# Fitting a helical minibinder to a DUF736 surface

The surface covered by the binder is a patch of β-strands bordered by charged loops. It belongs to a DUF736 domain-containing protein from Hyphomicrobiales, and the binder is a 63-residue miniprotein with two helices joined by a loop. All structures and binding effects here are model predictions, and experiments might show something different.

Target sequence: MAVIGEFTTSGNTILGTVRTLTVGFKARLNPIDRTSRDAPDFRVMSGTAEVGAAWKSTSSDGEPYISVKLDDPSFPAPITAALWPSETDGDYALVWSRQKRDG

Starting binder sequence: GLREAIRAFNKALREFEQYVADFFRRNASKNLSAEEIADNIAWGAAMFLRKVRKILRKWREQQ

This is the structural model for those sequences.
């Protein structure tokens, strides 16, 4: 598991930076209307580029987080991560973990 | 102290109230299901409770 970003809340938008070995960009999670149960709660933008989606979720222990999937034609593979609340209210750490093998 | 904890609690409560208000405002023209409403309120409540647990932990540590 690795911290790959730091985010803060500004109004209804969560914004910050993503940095891995090969990618680095500023990102904003903009709230969107859900049209189905599986639809995302946020669209992830970097400038005018849509680079992902995010979903509000709660862990089995009752801790809230935001599930994030980032994907762009320039990425070698999608990035799956979670925004976990930090000690400072409104701040989050974007934590990456290797997805379990499913293929 | 206790006054600081009460102030922090009231701030967290106002933030939760604002979260709920913003949710309904953004979705005022939608035909939301009870399940959609419940899921969104529950997430906000979990955020509120996280803040309350932190407030109480800090207050206890200061005693």
């Amino acid at each position: 598991m690795a911290v790959i970003g730091e985010f803060t809340t500004s109004g209804n938008t969560i914004l910050g930076t993503v940095r891995t070995l090969t990618v680095g960009f500023k990102a904003r999670l903009n709230p969107i209307d859900r049209t189905s149960r599986d639809a995302p709660d946020f669209r992830v933008m970097s400038g005018t580029a849509e680079v992902g989606a995010a979903w509000k979720s709660t862990s089995s222990d009752g801790e809230p987080y935001i599930s994030v999937k980032l994907d762009d034609p320039s990425f070698p593979a999608p990035i799956t991560a979670a925004l976990w609340p930090s000690e400072t209210d409104g701040d989050y750490a974007l934590v990456w973990s290797r997805q379990k093998r499913d293929g | 102290g206790l006054r600081e904890a009460i102030r922090a609690f009231n701030k967290a409560l106002r933030e939760f109230e604002q979260y709920v208000a913003d949710f309904f405002r953004r979705n005022a023209s939608k035909n939301l299901s009870a399940e959609e409403i419940a899921d969104n309120i529950a997430w906000g409540a979990a955020m509120f409770l996280r803040k309350v647990r932190k407030i109480l932990r800090k207050w206890r540590e200061q005693q």

At the outset, binder W43 in helix 2 lies against target K56, S57, P64 and I66 and hydrogen-bonds to the strand backbone. Binder A46 and M47 also rest on target P64, while R50, R53 and K54 make polar contacts farther along the helix. Each trial mutates the working design, the best binder so far, and is compared with it. Mutations always refer to the binder.

## Contacts along both helices

Trial 1 combines D22S and R26H in helix 1 with N40E and R53Y in helix 2, and is expected to reduce affinity. Binder E40 forms a salt bridge with target K56 but also sits near the like-charged target D41. Binder H26 rests on target D33 where arginine lay on P31, S22 loses a faint contact, and Y53 gives up the salt bridge to target E63. The new ion pair may not repay these costs, and the starting design stays.

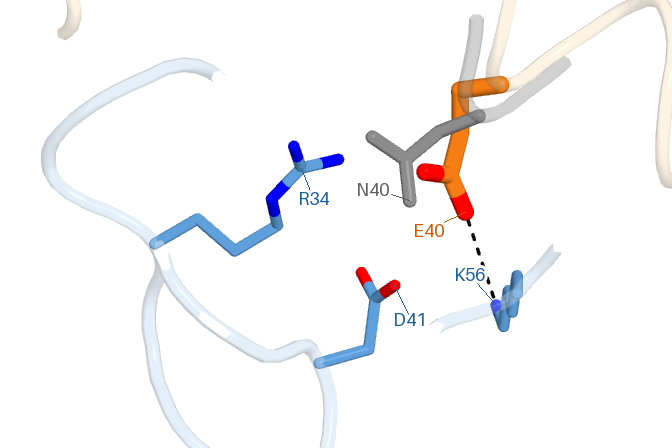
N40E beside target R34, D41 and K56, with the old side chain gray, the new one orange and target residues blue. The close-ups each come from a single predicted structure, whose polar contacts are dashed; the discussion ignores those that don't recur across predictions.

In trial 2, D22N, R26Y, N40D and A46I are expected to reduce affinity sharply. The model cannot place this variant reliably, so only the old contacts offer clues. Isoleucine adds branched bulk where alanine met target P64, and aspartate brings negative charge near target D41. Either could be harmful, as could the helix 1 changes near target N12 and P31. None is kept.

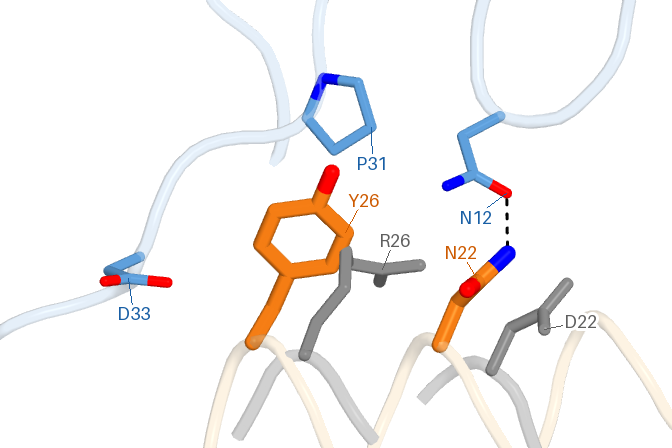
R26Y and D22N, shown with target N12, P31 and D33.

Trial 3 introduces Y19W, N27D, K30R and R50K, and a reduction in affinity is expected. Binder W19 leans on target K56 without tyrosine's hydrogen bond. In the binder loop, R30 leaves the salt bridge with target D33 and lies against the positive R34, which binder D27 only grazes. Binder K50 pairs with target E63 but loses arginine's hydrogen bonds to the backbone of target P85 and S86, and binder R53 no longer pairs with E63. The set is discarded.

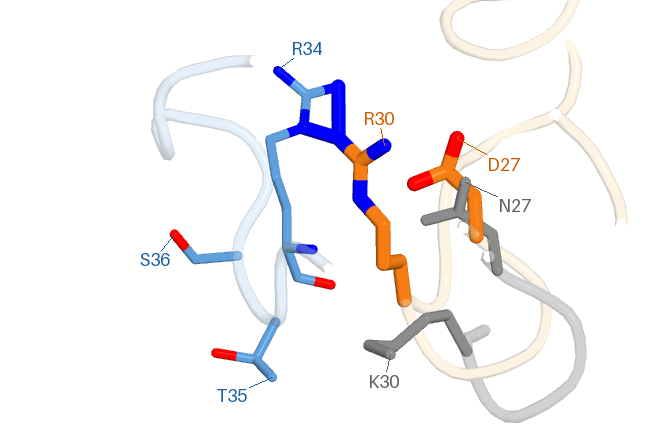
K30R and N27D near target R34, T35 and S36, with the old binder laid onto the new pose.

D22S, E36D, A46D and K54H make up trial 4, which is expected to reduce affinity greatly and is also dropped. No dependable complex emerges. Positions 22 and 36 had little or no contact, but binder D46 would press a charge against the nonpolar ring of target P64. Mostly neutral histidine is also a poor substitute for the lysine that paired with target D89 and bonded to the E87 backbone.

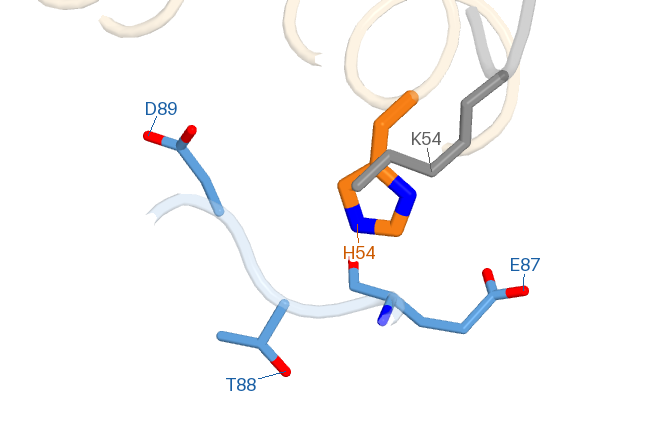
K54H with target E87, T88 and D89.

## Helix 2 and the binder loop

Trial 5 tests A42S alone, and affinity is expected to stay about the same. Neither alanine nor serine at this helix 2 position makes a lasting target contact, so the added hydroxyl has no partner. The working design is unchanged.

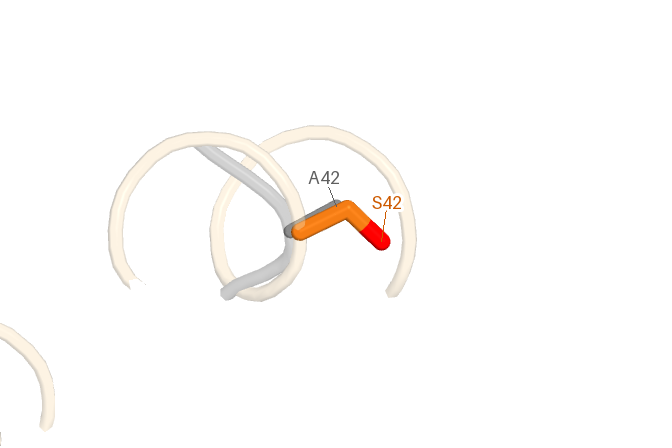
A42S, with no target residue close enough to be drawn.

Trial 6 pairs M47Q with K54E, and the expected reduction in affinity is large. The binder's position becomes uncertain. Methionine had offered a flexible, nonpolar chain to target P64, P85 and Y92, which a polar amide would probably suit less well. Meanwhile, glutamate at 54 reverses the charge facing target D89. The two effects cannot be separated, and neither mutation is retained.

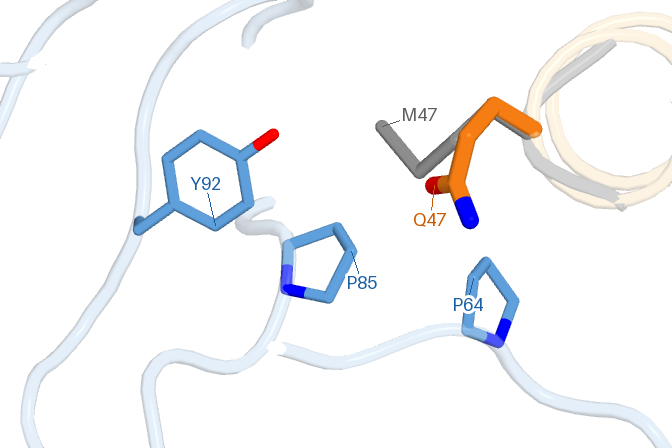
M47Q near target P64, P85 and Y92, with the variant laid onto the earlier design's pose.

In trial 7, E36V together with A42S is expected to enhance affinity. Near the start of helix 2, binder E36 had no stable contact, whereas valine brushes target R34 and R37. Binder S42 still has no partner, and R26 slips off target P31. Since A42S alone made little difference, valine is the likelier contributor, perhaps by meeting the hydrocarbon portions of the arginines. Both mutations enter the working design.

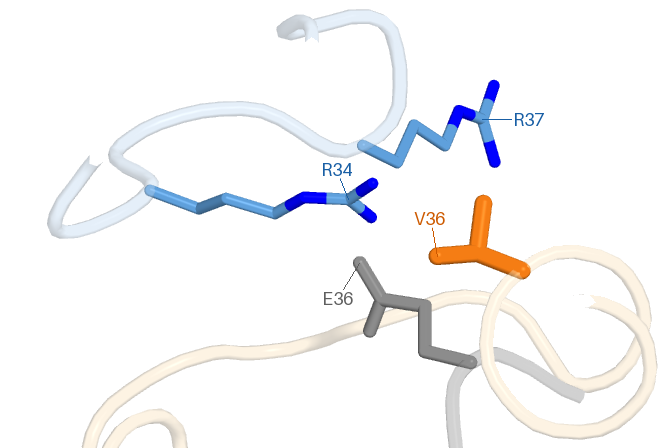
E36V next to target R34 and R37.

Trial 8 brings E17Q, N27Q, K30V and L49R, a set expected to enhance affinity. In helix 2, binder R49 forms a salt bridge with target E63 where leucine had no partner, and N40 gains a hydrogen bond to target D41. Binder V30 trades lysine's contacts with target D33 and R34 for a light touch along R34, T35 and S36. Binder Q27 still grazes target R34, Q17 stays clear, and W43 loses its bond to the target S57 backbone. The new ion pair and the removal of positive charge beside R34 may both help. All four mutations are carried forward.

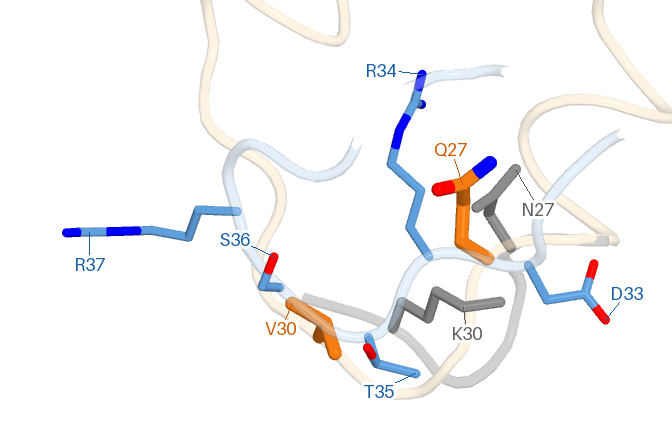
K30V and N27Q beside the target segment from D33 to R37.

## The face around target P64 and P85

With A46L and K51R, trial 9 is expected to reduce affinity substantially. Binder L46 touches target T58 as well as P64, and R51 lies more fully against target D89, but the bond from binder N40 to target D41 disappears. More contact need not mean a better fit: leucine may prop the helix away from its preferred seat. The pair is set aside.

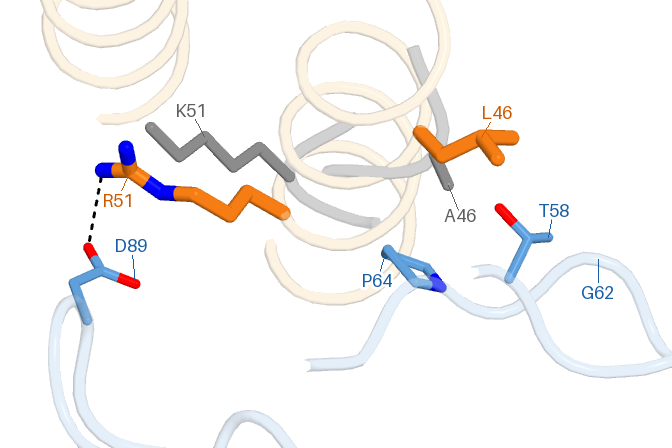
A46L and K51R with target T58, G62, P64 and D89.

Trial 10 makes only A46W and is expected to reduce affinity severely. No reliable binding arrangement is found. Here the loss belongs to a single position, and the simplest inference is that an indole ring cannot fit where a methyl group meets target P64. Alanine stays.

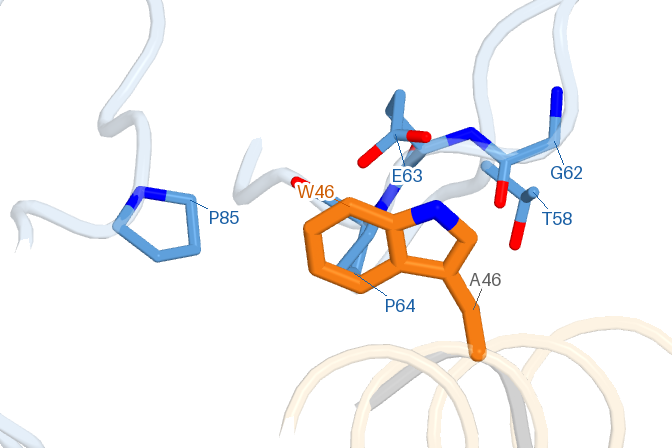
A46W among target T58, G62, E63, P64 and P85, with the variant laid onto the earlier design's pose.

R50H, the mutation in trial 11, is expected to reduce affinity. Histidine hydrogen-bonds to target E63 and rests on P64 and P85, but lacks arginine's bonds to the P85 and S86 backbone. Binder W43 regains its bond to target S57, while N40 loses target D41 and E15 approaches the like-charged target D89. Arginine's long reach and hydrogen-bond donors appear to suit this loop better, and it is retained.

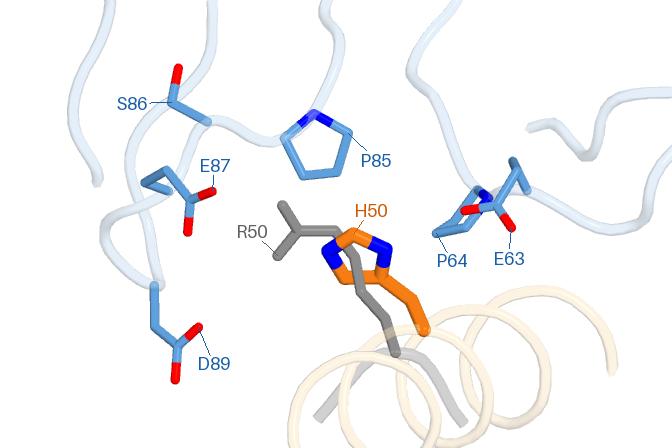
R50H with target E63, P64, P85, S86, E87 and D89.

For trial 12, F23R, A28G, R53N and K54R together are expected to reduce affinity. Binder R54 preserves lysine's links to target E87 and D89, but the short, neutral N53 loses the salt bridge to target E63. Binder R23 skims target D33 where phenylalanine skimmed R34, and G28, like alanine, makes no contact. The lost ion pair is a plausible cost, apparently not offset by new packing on target D33 and T35. These mutations are not adopted.

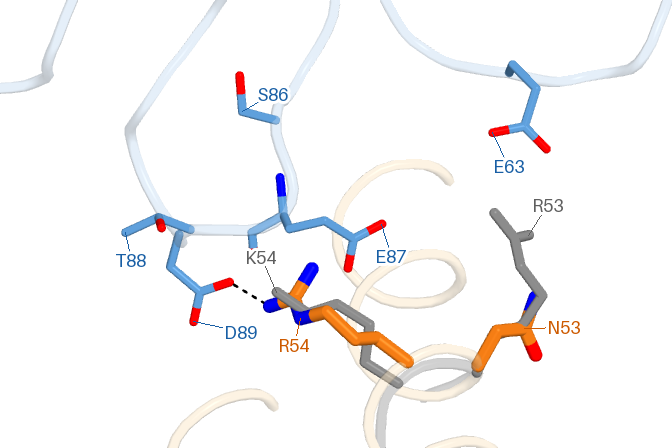
K54R and R53N with target E63, S86, E87, T88 and D89.

Trial 13 joins A46G to K54R, and a steep reduction in expected affinity follows. Glycine only grazes target G62 and P64, and binder R54 keeps target D89 but loses the E87 backbone bond. The link from binder N40 to target D41 also goes, and like charges draw together elsewhere. Glycine removes a packing methyl and tends to destabilize helices, so alanine may be just the right size, although this pair does not isolate it. The working design stands.

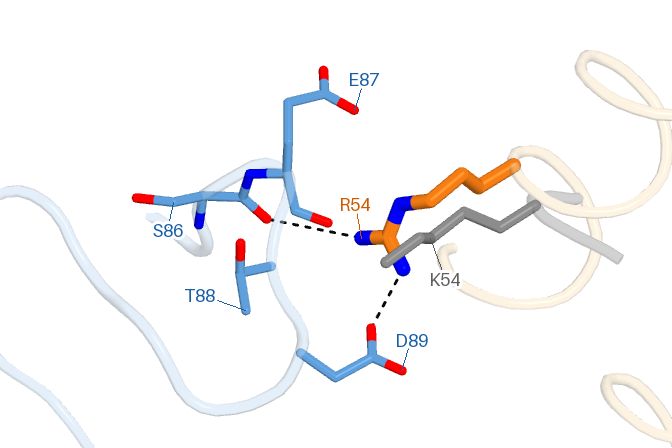
K54R beside target S86, E87, T88 and D89.

Trial 14 combines V36Q, W43D, M47I and R53M, which are expected to reduce affinity drastically. The model gives no trustworthy placement. Aspartate cannot reproduce tryptophan's broad cover of target K56, S57, P64 and I66, making it a natural suspect. However, the other mutations alter packing on target R34, P64 and P85 and remove an ion pair with E63. All are discarded.

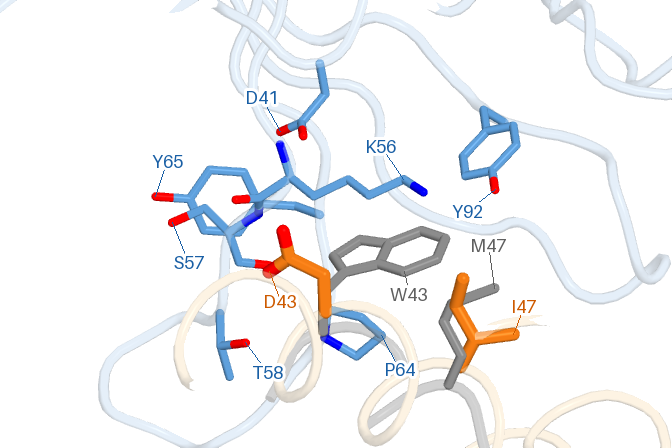
W43D and M47I near target K56, S57, P64, Y65 and Y92, with the variant laid onto the earlier design's pose.

In trial 15, R50S alone is expected to reduce affinity. Like histidine, serine bonds to target E63 and touches P64 while losing the backbone bonds to P85 and S86. Binder K54 also lets go of target E87 and D89, and N40 switches from target D41 to K56. This suggests that R50 helps hold this end of the helix against the target loop, and it stays.

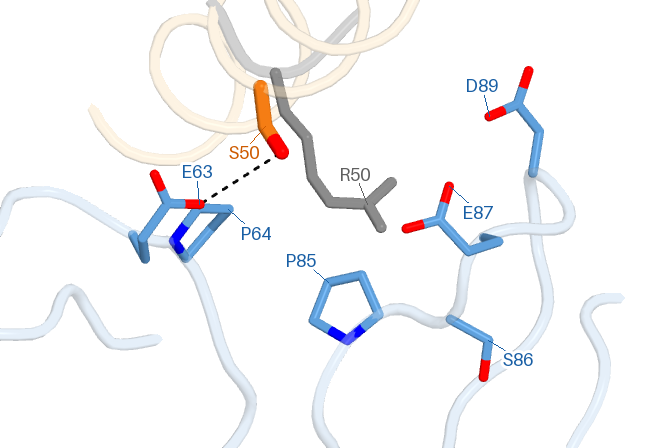
R50S with target E63, P64, P85, S86, E87 and D89.

## The start of helix 2 and the target's R34 loop

Trial 16 makes D39N, which is expected to enhance affinity. Both side chains only skim target K56, so the local contact does not explain the gain. Elsewhere, binder V36 now packs against target D38 and S42 hydrogen-bonds to target T58. Removing a negative charge may let the helix settle closer to the acidic target D38 and D41. N39 joins the working design.

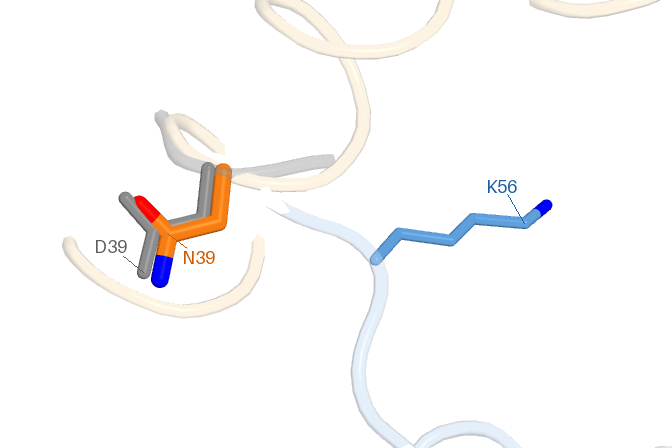
D39N beside target K56.

V30L, L32I, V36E and R50G, combined in trial 17, are expected to reduce affinity heavily. Binder V30, L32 and V36 had all packed on target R34. Their replacements lose that contact or, for E36, keep only a trace, and binder S33 releases target R37. Glycine at 50 also forfeits the bonds to target P85 and S86. Both ends of the interface seem to loosen despite some added packing by binder M47 and K51, and the set is rejected.

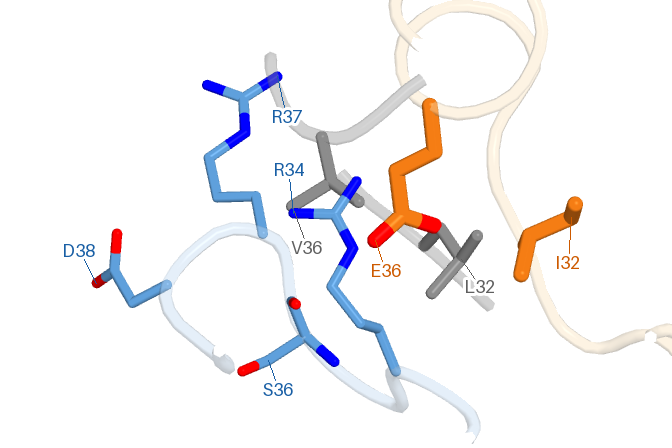
V36E and L32I with target R34, S36, R37 and D38.

Trial 18 tests N40S, and the shorter side chain is expected to reduce affinity. Serine brushes target R34 and D41 without asparagine's hydrogen bond to D41. Binder V36 and M47 gain some packing, but L32 leaves target R34 and S33 loses its hydrogen bonds to target R37. Asparagine may therefore help position the neighboring binder loop, and it is kept.

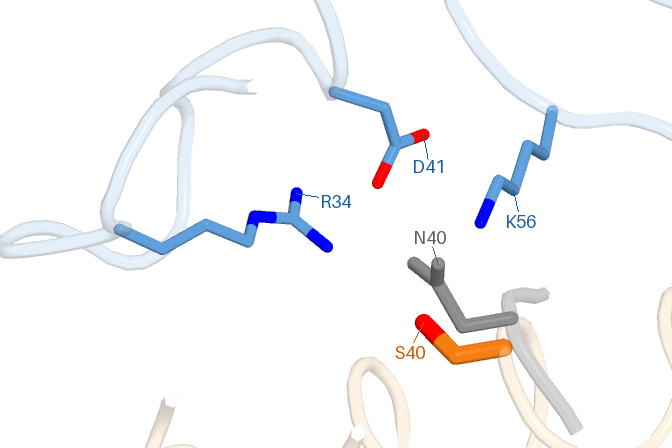
N40S with target R34, D41 and K56.

## The assembled interface

The best design is the one from trial 16, carrying E17Q, N27Q, K30V, E36V, D39N, A42S and L49R. It is expected to enhance affinity greatly over the starting binder, and its interface is predicted with confidence.

Final binder sequence: GLREAIRAFNKALREFQQYVADFFRRQASVNLSAEVIANNISWGAAMFRRKVRKILRKWREQQ

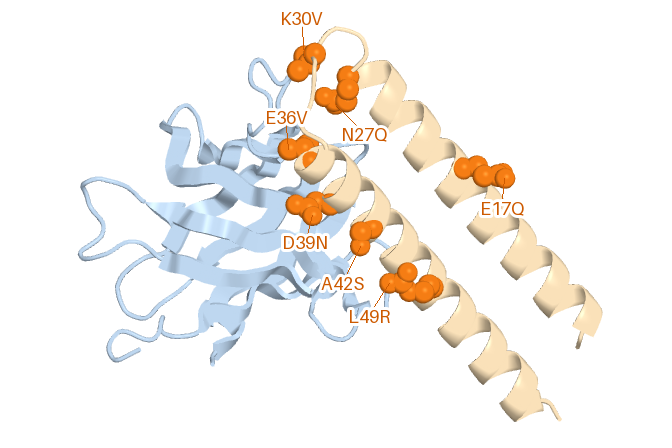
The final complex, with the target pale blue, the binder pale orange and side chains that differ from the start as orange spheres.

## What this target wants from a binder

At the center, the predictions favor a broad aromatic side chain, binder W43, across the target strands, with A46 and M47 resting on target P64. Position 46 appears to need alanine's small methyl group: tryptophan alone is very costly, and every combination with a larger, charged or absent side chain there also fares much worse. Support for W43 and M47 comes from their contacts and from combined mutations only.

Farther along helix 2, long basic side chains are favored. Binder R50 bonds to the backbone of target P85 and S86, R53 pairs with target E63, and K54 meets target E87 and D89. In the final complex, binder R49 bonds to the target G62 backbone. Avoid shortening position 50 or giving up these positive charges.

At the other end, the predictions favor neutral residues despite the target's arginines. Binder V30, L32 and V36 pack around target R34, Q27 hydrogen-bonds to it, and S33 holds target R37 and D38. Between these regions, binder Y19, N40 and S42 hydrogen-bond to target K56, D41 and T58, respectively. Prefer asparagine to aspartate at 39 and to serine at 40, and be wary of acidic side chains at 36 and 40, where the neighboring target surface carries both charges.